# Antibody Fv variants against a LytTR family regulator

The target is a LytTR family transcriptional regulator from Alphaproteobacteria.

Target sequence: MAPRPKFLDRLPPRLYGAALYAVEAQDHYLQVYTSRGTDLILLRMSDAIDELGGIEGARVHRSWWIARSAIVKSIKTNGKAMLTLSGDLEVPVSRSYVRALRELGWI

Starting Fv, with heavy (HC) and light (LC) chains each numbered sequentially: VH: EVQLVESGGGLVQPGGSLRLSCAASGFTIRSYWMHWVRQSPGKGLEWVARIDIKLGVTRYADSVKGRFTISADTSKNTAYLQMNSLRAEDTAIYYCSRSSWNYFGALDYWGQGTLVTVSS VL: DIQMTQSPILLSASVGDRVTITCRASQDIQFNLAWYQQRTNGSPRLLIYSADLLESGVPSRFSGSRSGTDFTLTISSLQPEDEADYYCQQTYLSPYTFGAGTKVEIK

Predicted starting complex, target first:
């Protein structure tokens, strides 16, 4: 049984058991998107990514990390992309991350 | 107190145009998704359009795509639905509503509705 | 498009009865299901979001549940003011389709 990623311990009890979709940087906070709601966490994106290592996912923008299992579809435009995640959450993919996601076969 | 007030409905001939307005108060529309939903006796509730104002992304039902345009003016805290090439089947009460990710896209406040009748 | 099959179309019950309304989604929508009440001449009112979370100000006799793609709205003890139309809506992916509705009548 794989250990639970440490990031999930930061979530409030109301989000326990929820599927993680994405993490968005907002100034000094991260907005966490799950199947059961959102929350704000005081943490830097780089530290969050270290704690998310047990979940298949990737940074797709300087302000966004997403879970692979949450991707529903993608649209490519002008060297950038837009992802639609579960619950119709829309996430931009910046030019610098498009190649990496393409190599992973996620887009 | 959150309020949404629709206006601009009326009687119009097939092929005509109308513009609906949704004046919002008690919240800033830029922070939400704004929606139009219509209701008719024959089709019940039908989602029509959504705008994510922060990202500038719009979505439409297939039945209205190419004919209707959702937009917003954040300085007036108002969303709009421009309806062109109207057909009899567009006859309905049109509701404005809002959603956010915190409610998983659920429509937590609705306006009173404005009636659009498309008839000769 | 995701179809929402709602049943029954008409439900007639007495004050104090437990009533149950169901919706089935044509594909997995996770917990992205909302329930609305619409009284005669009124606008829809949100009751339940995320399949089982009660909206603020909604009486506790209302509850929602999910089993796979089957969703249930329950009124534990029907009150006269609960006479209304009830609709489910999937909020997983656009177009955000509604069920056909259930009319609840008091006998």
């Amino acid at each position: 049984m794989a250990p639970r990623p440490k990031f999930l311990d930061r979530l409030p009890p109301r989000l326990y058991g929820a599927a993680l979709y994405a993490v968005e940087a907002q100034d000094h906070y991260l907005q966490v998107y799950t199947s059961r709601g959102t929350d704000l966490i005081l943490l830097r994106m780089s530290d969050a990514i270290d704690e998310l290592g047990g979940i298949e996912g990737a940074r797709v923008h300087r302000s966004w990390w997403i879970a692979r299992s949450a991707i529903v579809k993608s649209i490519k435009t002008n060297g950038k992309a837009m992802l639609t995640l579960s619950g119709d959450l829309e996430v931009p993919v910046s030019r610098s991350y498009v190649r990496a996601l393409r190599e992973l076969g996620w887009i | 107190e959150v309020q949404l007030v629709e206006s601009g409905g009326g009687l119009v001939q097939p092929g005509g145009s109308l513009r609906l307005s949704c004046a919002a108060s008690g919240f800033t529309i830029r922070s939400y998704w704004m929606h139009w939903v219509r209701q008719s006796p024959g089709k019940g509730l039908e989602w029509v359009a959504r705008i994510d104002i922060k990202l500038g992304v719009t979505r439409y039902a297939d039945s209205v795509k190419g004919r209707f345009t959702i937009s917003a003016d954040t300085s007036k805290n108002t969303a709009y639905l421009q309806m062109n090439s109207l057909r009899a089947e567009d006859t309905a009460i049109y509701y404005c509503s809002r959603s956010s990710w915190n409610y998983f896209g659920a429509l937590d406040y609705w306006g009173q509705g404005t009636l659009v009748t498309v008839s000769s | 498009d995701i179809q929402m099959t709602q049943s029954p179309i008409l439900l007639s019950a007495s004050v104090g009865d437990r009533v149950t309304i169901t919706c089935r989604a044509s594909q997995d929508i996770q917990f992205n299901l909302a329930w609305y009440q619409q009284r005669t001449n009124g606008s829809p009112r949100l009751l339940i979001y995320s399949a089982d979370l009660l909206e603020s100000g909604v009486p506790s006799r209302f509850s929602g549940s999910r089993s796979g793609t089957d969703f249930t709205l329950t009124i534990s003890s029907l009150q006269p003011e609960d006479e209304a139309d009830y609709y489910c809506q999937q909020t997983y992916l656009s177009p955000y389709t509604f069920g056909a509705g259930t009319k609840v009548e008091i006998k």

All structures and outcomes here are computed predictions, plausible but not verified by measurement.

## HC V57T

HC V57, in CDR-H2, rests against target E90. Changing it to threonine brings a predicted gain, and this variant becomes the current lead. T57 hydrogen-bonds to E90, while HC R59 adds a salt bridge to target D88 and HC W101 reaches target T34. Threonine keeps valine's branched shape but offers a hydroxyl, which probably makes it a better neighbor for a carboxylate.

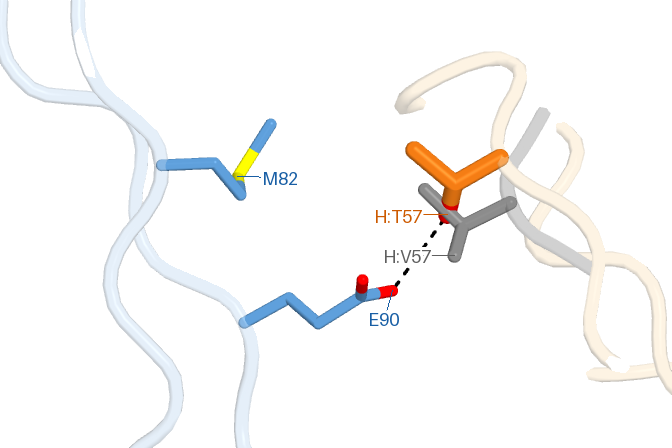
HC V57T beside target M82 and E90, with the old side chain gray, the new one orange and target residues blue. These views use one predicted model apiece and draw its polar contacts as dashes; the text counts only contacts that most of the models share.

## HC W33Y

This change puts a smaller aromatic in CDR-H1, where HC W33 only grazes target D88. The result is a predicted loss. The model cannot place the variant reliably, so contacts offer no explanation.

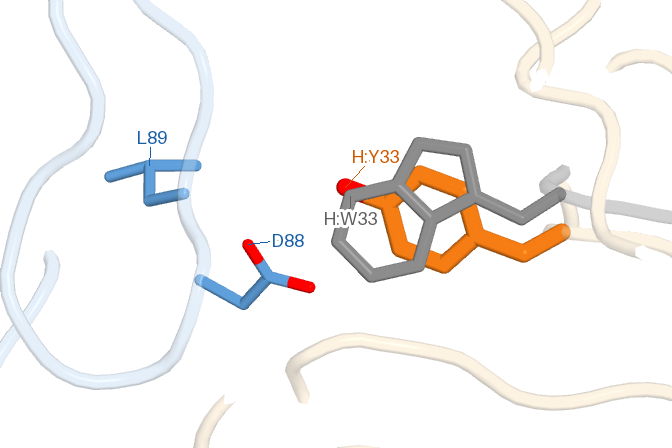
HC W33Y with target D88 and L89.

## HC R50S

HC R50, in CDR-H2, forms salt bridges with target D88 and E90. Serine here produces a large predicted loss. No dependable complex emerges, but a short, neutral side chain presumably cannot replace a long, positive one between two acids.

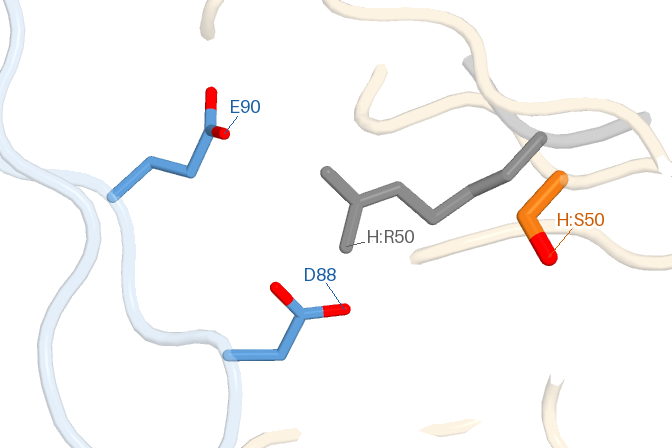
HC R50S with target D88 and E90.

## HC F104V

In CDR-H3, HC F104 lies across target S35, R36 and G37. Valine yields a predicted gain and is carried forward. It keeps the S35 and R36 contacts, and three hydrogen bonds appear: LC Q30 to target Y21, LC S50 to the backbone of target S35, and LC Y92 to target G87, backbone to backbone. HC W101 gives up its contact with target T34 and its hydrogen bond to G87. Less bulk may let the light chain settle closer.

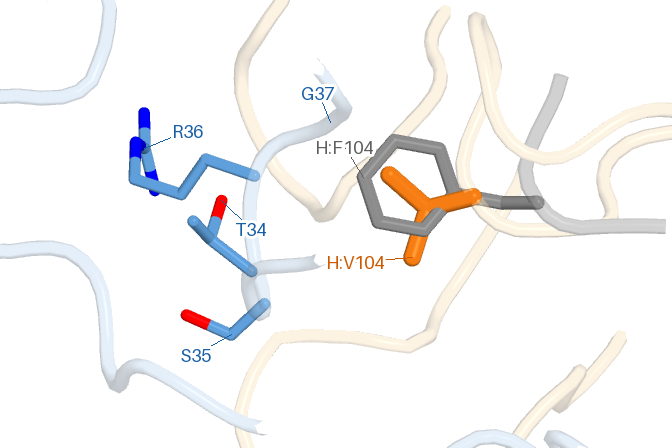
HC F104V along target T34, S35, R36 and G37.

## HC V104I, LC D52A and LC Y92F

HC V104 touches target S35 and R36, and LC D52, in CDR-L2, forms a salt bridge with R36. LC Y92, in CDR-L3, leans on target S86 and shares backbone hydrogen bonds with target G87 and D88. Changing them to isoleucine, alanine and phenylalanine, respectively, causes a large predicted loss, with no reliable placement on the target. Removing the charge partner of R36 is a plausible cause, but it cannot be separated from the added bulk or the missing hydroxyl.

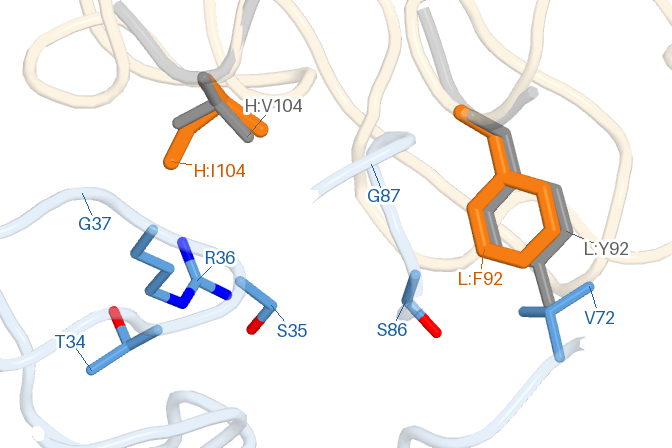
LC Y92F and HC V104I with nearby target residues, including S35, R36, S86 and G87.

## LC S50E

LC S50, in CDR-L2, hydrogen-bonds to the backbone of target S35. With glutamate, the variant shows a predicted loss. E50 lies against target R36 without forming a salt bridge. HC V104 loses target S35 and LC Q30 loses target Y21, although HC K54 gains a salt bridge to target E24 and HC R59 a hydrogen bond to target T84. The longer side chain appears to shift the fit.

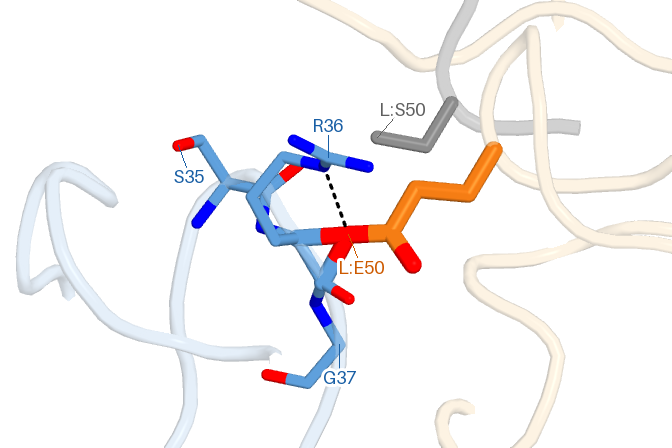
LC S50E near target S35, R36 and G37.

## LC S50Q

The same serine, bonded to the target S35 backbone, now becomes glutamine. A predicted loss follows, and the current lead keeps S50. Q50 preserves the hydrogen bond, but HC V104 again parts from S35. Since both the neutral and the acidic replacement do this, size is a likelier problem than charge.

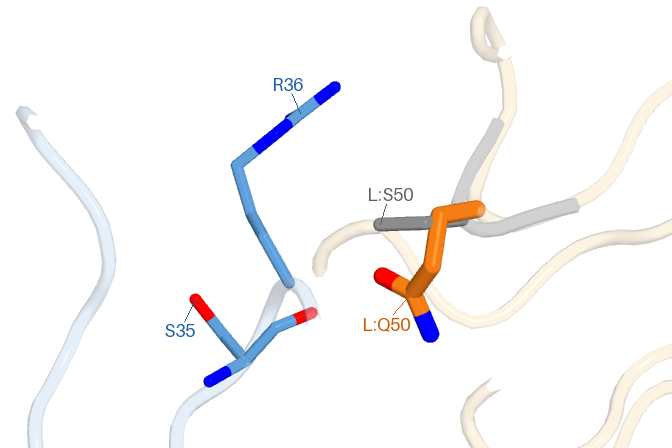
LC S50Q near target S35 and R36.

## LC T91N

LC T91, in CDR-L3, makes only glancing contact with target G87. Asparagine leaves the prediction about level and is not kept. Its contact is just as marginal, suggesting that neither side chain contributes much directly.

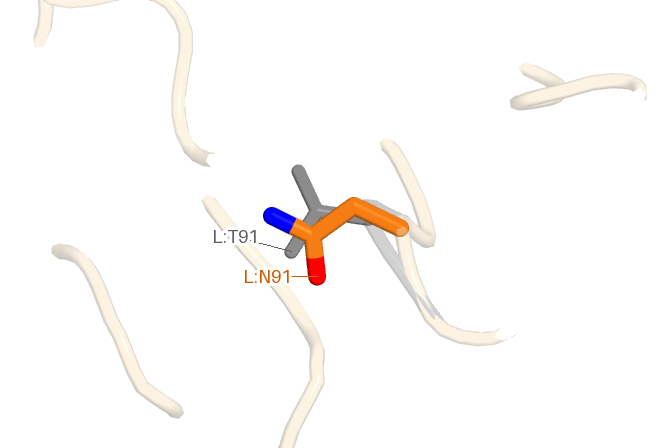
LC T91N, with no target residue near enough to be drawn.

## HC W101F

HC W101, in CDR-H3, sits among target Y21, Y33, T38, G87 and L89. Phenylalanine gives a predicted gain and joins the current lead. F101 contacts target Y33, D88 and L89. Meanwhile, LC S50 moves its hydrogen bond from target S35 to R36, and HC V104 loses S35. The smaller ring may fit this largely hydrophobic patch more comfortably, though the contacts alone do not explain the gain.

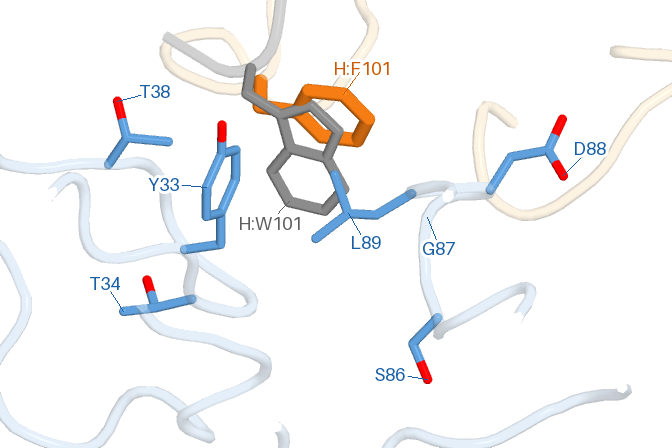
HC W101F among target residues including Y33, T38, D88 and L89.

## HC W33Q

In the current lead, HC W33 presses against target D88. Glutamine makes no appreciable predicted difference, so tryptophan stays. Q33 has no lasting target contact, which suggests that the ring's packing is dispensable in this background and leaves the earlier loss with tyrosine unexplained.

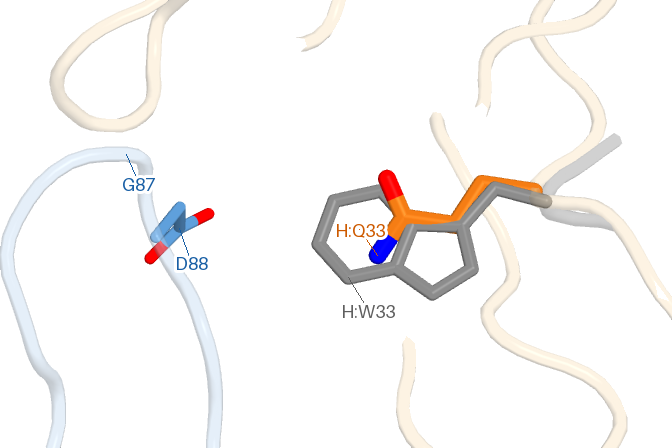
HC W33Q with target G87 and D88.

## HC N102D

HC N102, in CDR-H3, hydrogen-bonds to target T38. The change to aspartate is predicted to be roughly neutral and is not adopted. D102 keeps the bond, probably because it has a similar shape and can also accept hydrogen bonds.

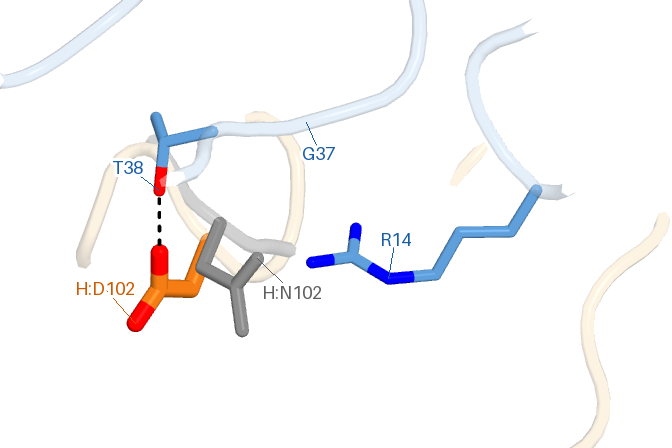
HC N102D near target R14, G37 and T38.

## HC N102Q

Glutamine lengthens HC N102, the partner of target T38, by one carbon. The prediction is again essentially unchanged, and asparagine remains. Q102 merely brushes target G37 and T38, so the hydrogen bond seems to add little.

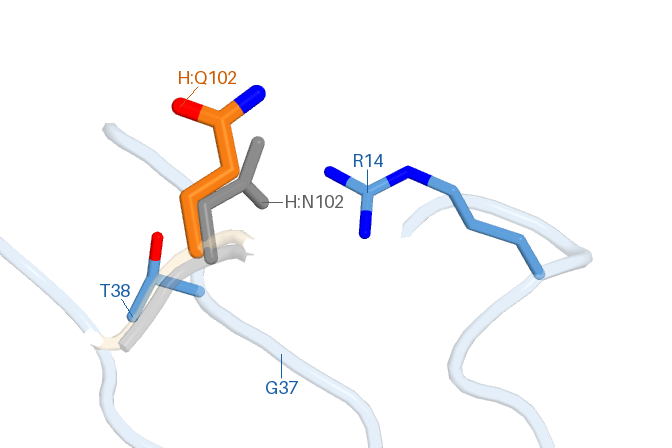
HC N102Q near target R14, G37 and T38.

## LC F31S, LC L93I and LC Y96R

LC F31, in CDR-L1, lies against target R36. In CDR-L3, LC L93 touches target V72 and D88, while LC Y96 both packs against D88 and hydrogen-bonds to it. Together, serine, isoleucine and arginine at these respective positions deliver a predicted gain, and all three enter the current lead.

S31 only skims target S35, I93 spreads over target V72, K73 and T84, and R96 forms a salt bridge with D88 while still lying against it. HC F101 trades D88 for target Y21, T38 and G87. HC R50 loses its bridge to D88, and HC T57 its packing against target E90. The new charge pair and broader packing could both help, but no change is tested alone.

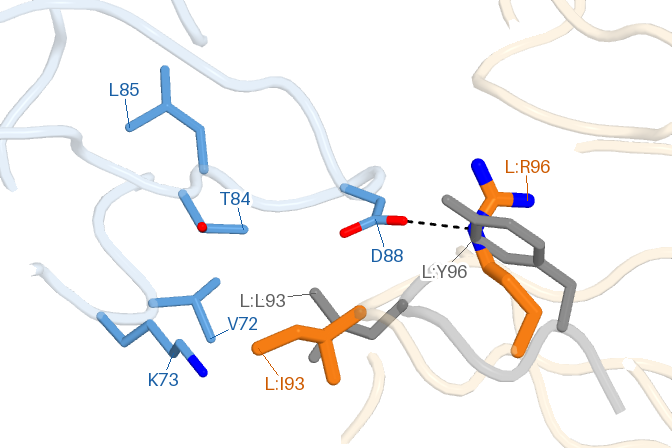
LC L93I and LC Y96R with target V72, K73, T84, L85 and D88.

## HC F101D

HC F101 now contacts target Y21, Y33, T38, G87 and L89. Replacing it with aspartate leads to a predicted loss. Only the Y33 contact survives, and LC Q30 loses its bond to Y21, although HC R50 regains target D88. A small, charged group probably cannot cover this patch as a ring does, and is costly to bury.

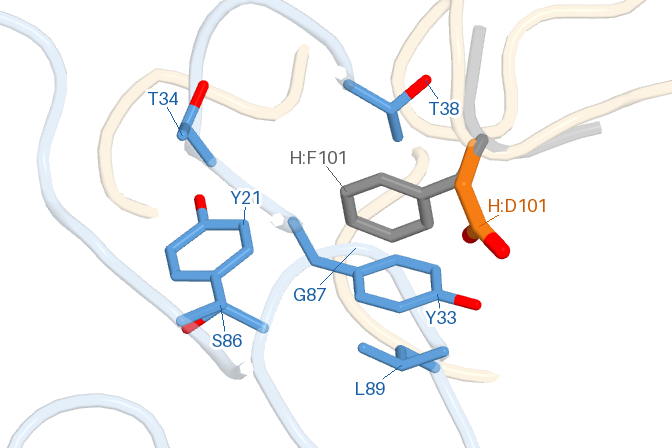
HC F101D among target residues including Y21, Y33, T38, G87 and L89.

## HC D52N

HC D52, in CDR-H2, holds a negative charge close to that of target E90. Asparagine comes out about even in the prediction and is not retained. N52 hydrogen-bonds to E90, HC R50 recovers its bridge to target D88, and HC T57 packs against E90 again, but LC N32 loses a hydrogen bond to target S86. Any relief of repulsion may be small or offset elsewhere.

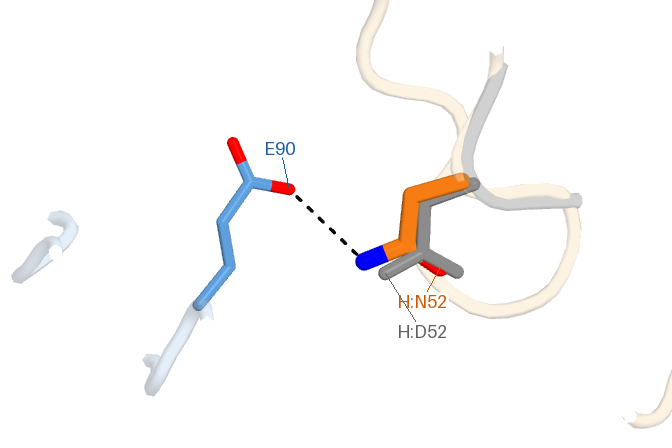
HC D52N beside target E90.

## The final design

The best design carries HC V57T, W101F and F104V with LC F31S, L93I and Y96R. It shows a large predicted gain over the start, and its interface is modelled with confidence.

Final sequence: VH: EVQLVESGGGLVQPGGSLRLSCAASGFTIRSYWMHWVRQSPGKGLEWVARIDIKLGTTRYADSVKGRFTISADTSKNTAYLQMNSLRAEDTAIYYCSRSSFNYVGALDYWGQGTLVTVSS VL: DIQMTQSPILLSASVGDRVTITCRASQDIQSNLAWYQQRTNGSPRLLIYSADLLESGVPSRFSGSRSGTDFTLTISSLQPEDEADYYCQQTYISPRTFGAGTKVEIK

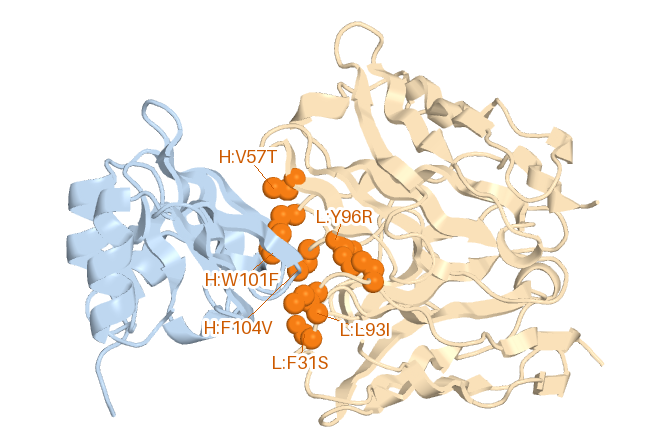
The whole final complex, with the target pale blue, the binder pale orange and side chains that differ from the start as orange spheres.

## What this target wants from a binder

The predictions favor positive charges and hydrogen-bond donors around target D88 and E90. HC R50, R59 and T57 engage E90, while LC R96, LC S94 and the backbone of LC Y92 hold D88. Nearby, the aliphatic LC I93 covers target V72, K73 and T84, though it and R96 are supported only as part of a combined change.

At HC 101, they favor an aromatic ring against target Y21, Y33 and L89, with phenylalanine ahead of tryptophan. Around target S35 and R36, compact residues do best, namely valine at HC 104 and serine at LC 50, with LC D52 supplying an opposite charge for R36.

The changes tried at HC 52, HC 102 and LC 91 make little predicted difference. The predictions argue against serine at HC 50, tyrosine at HC 33, aspartate at HC 101, longer side chains at LC 50, and the combination of HC V104I with LC D52A and Y92F.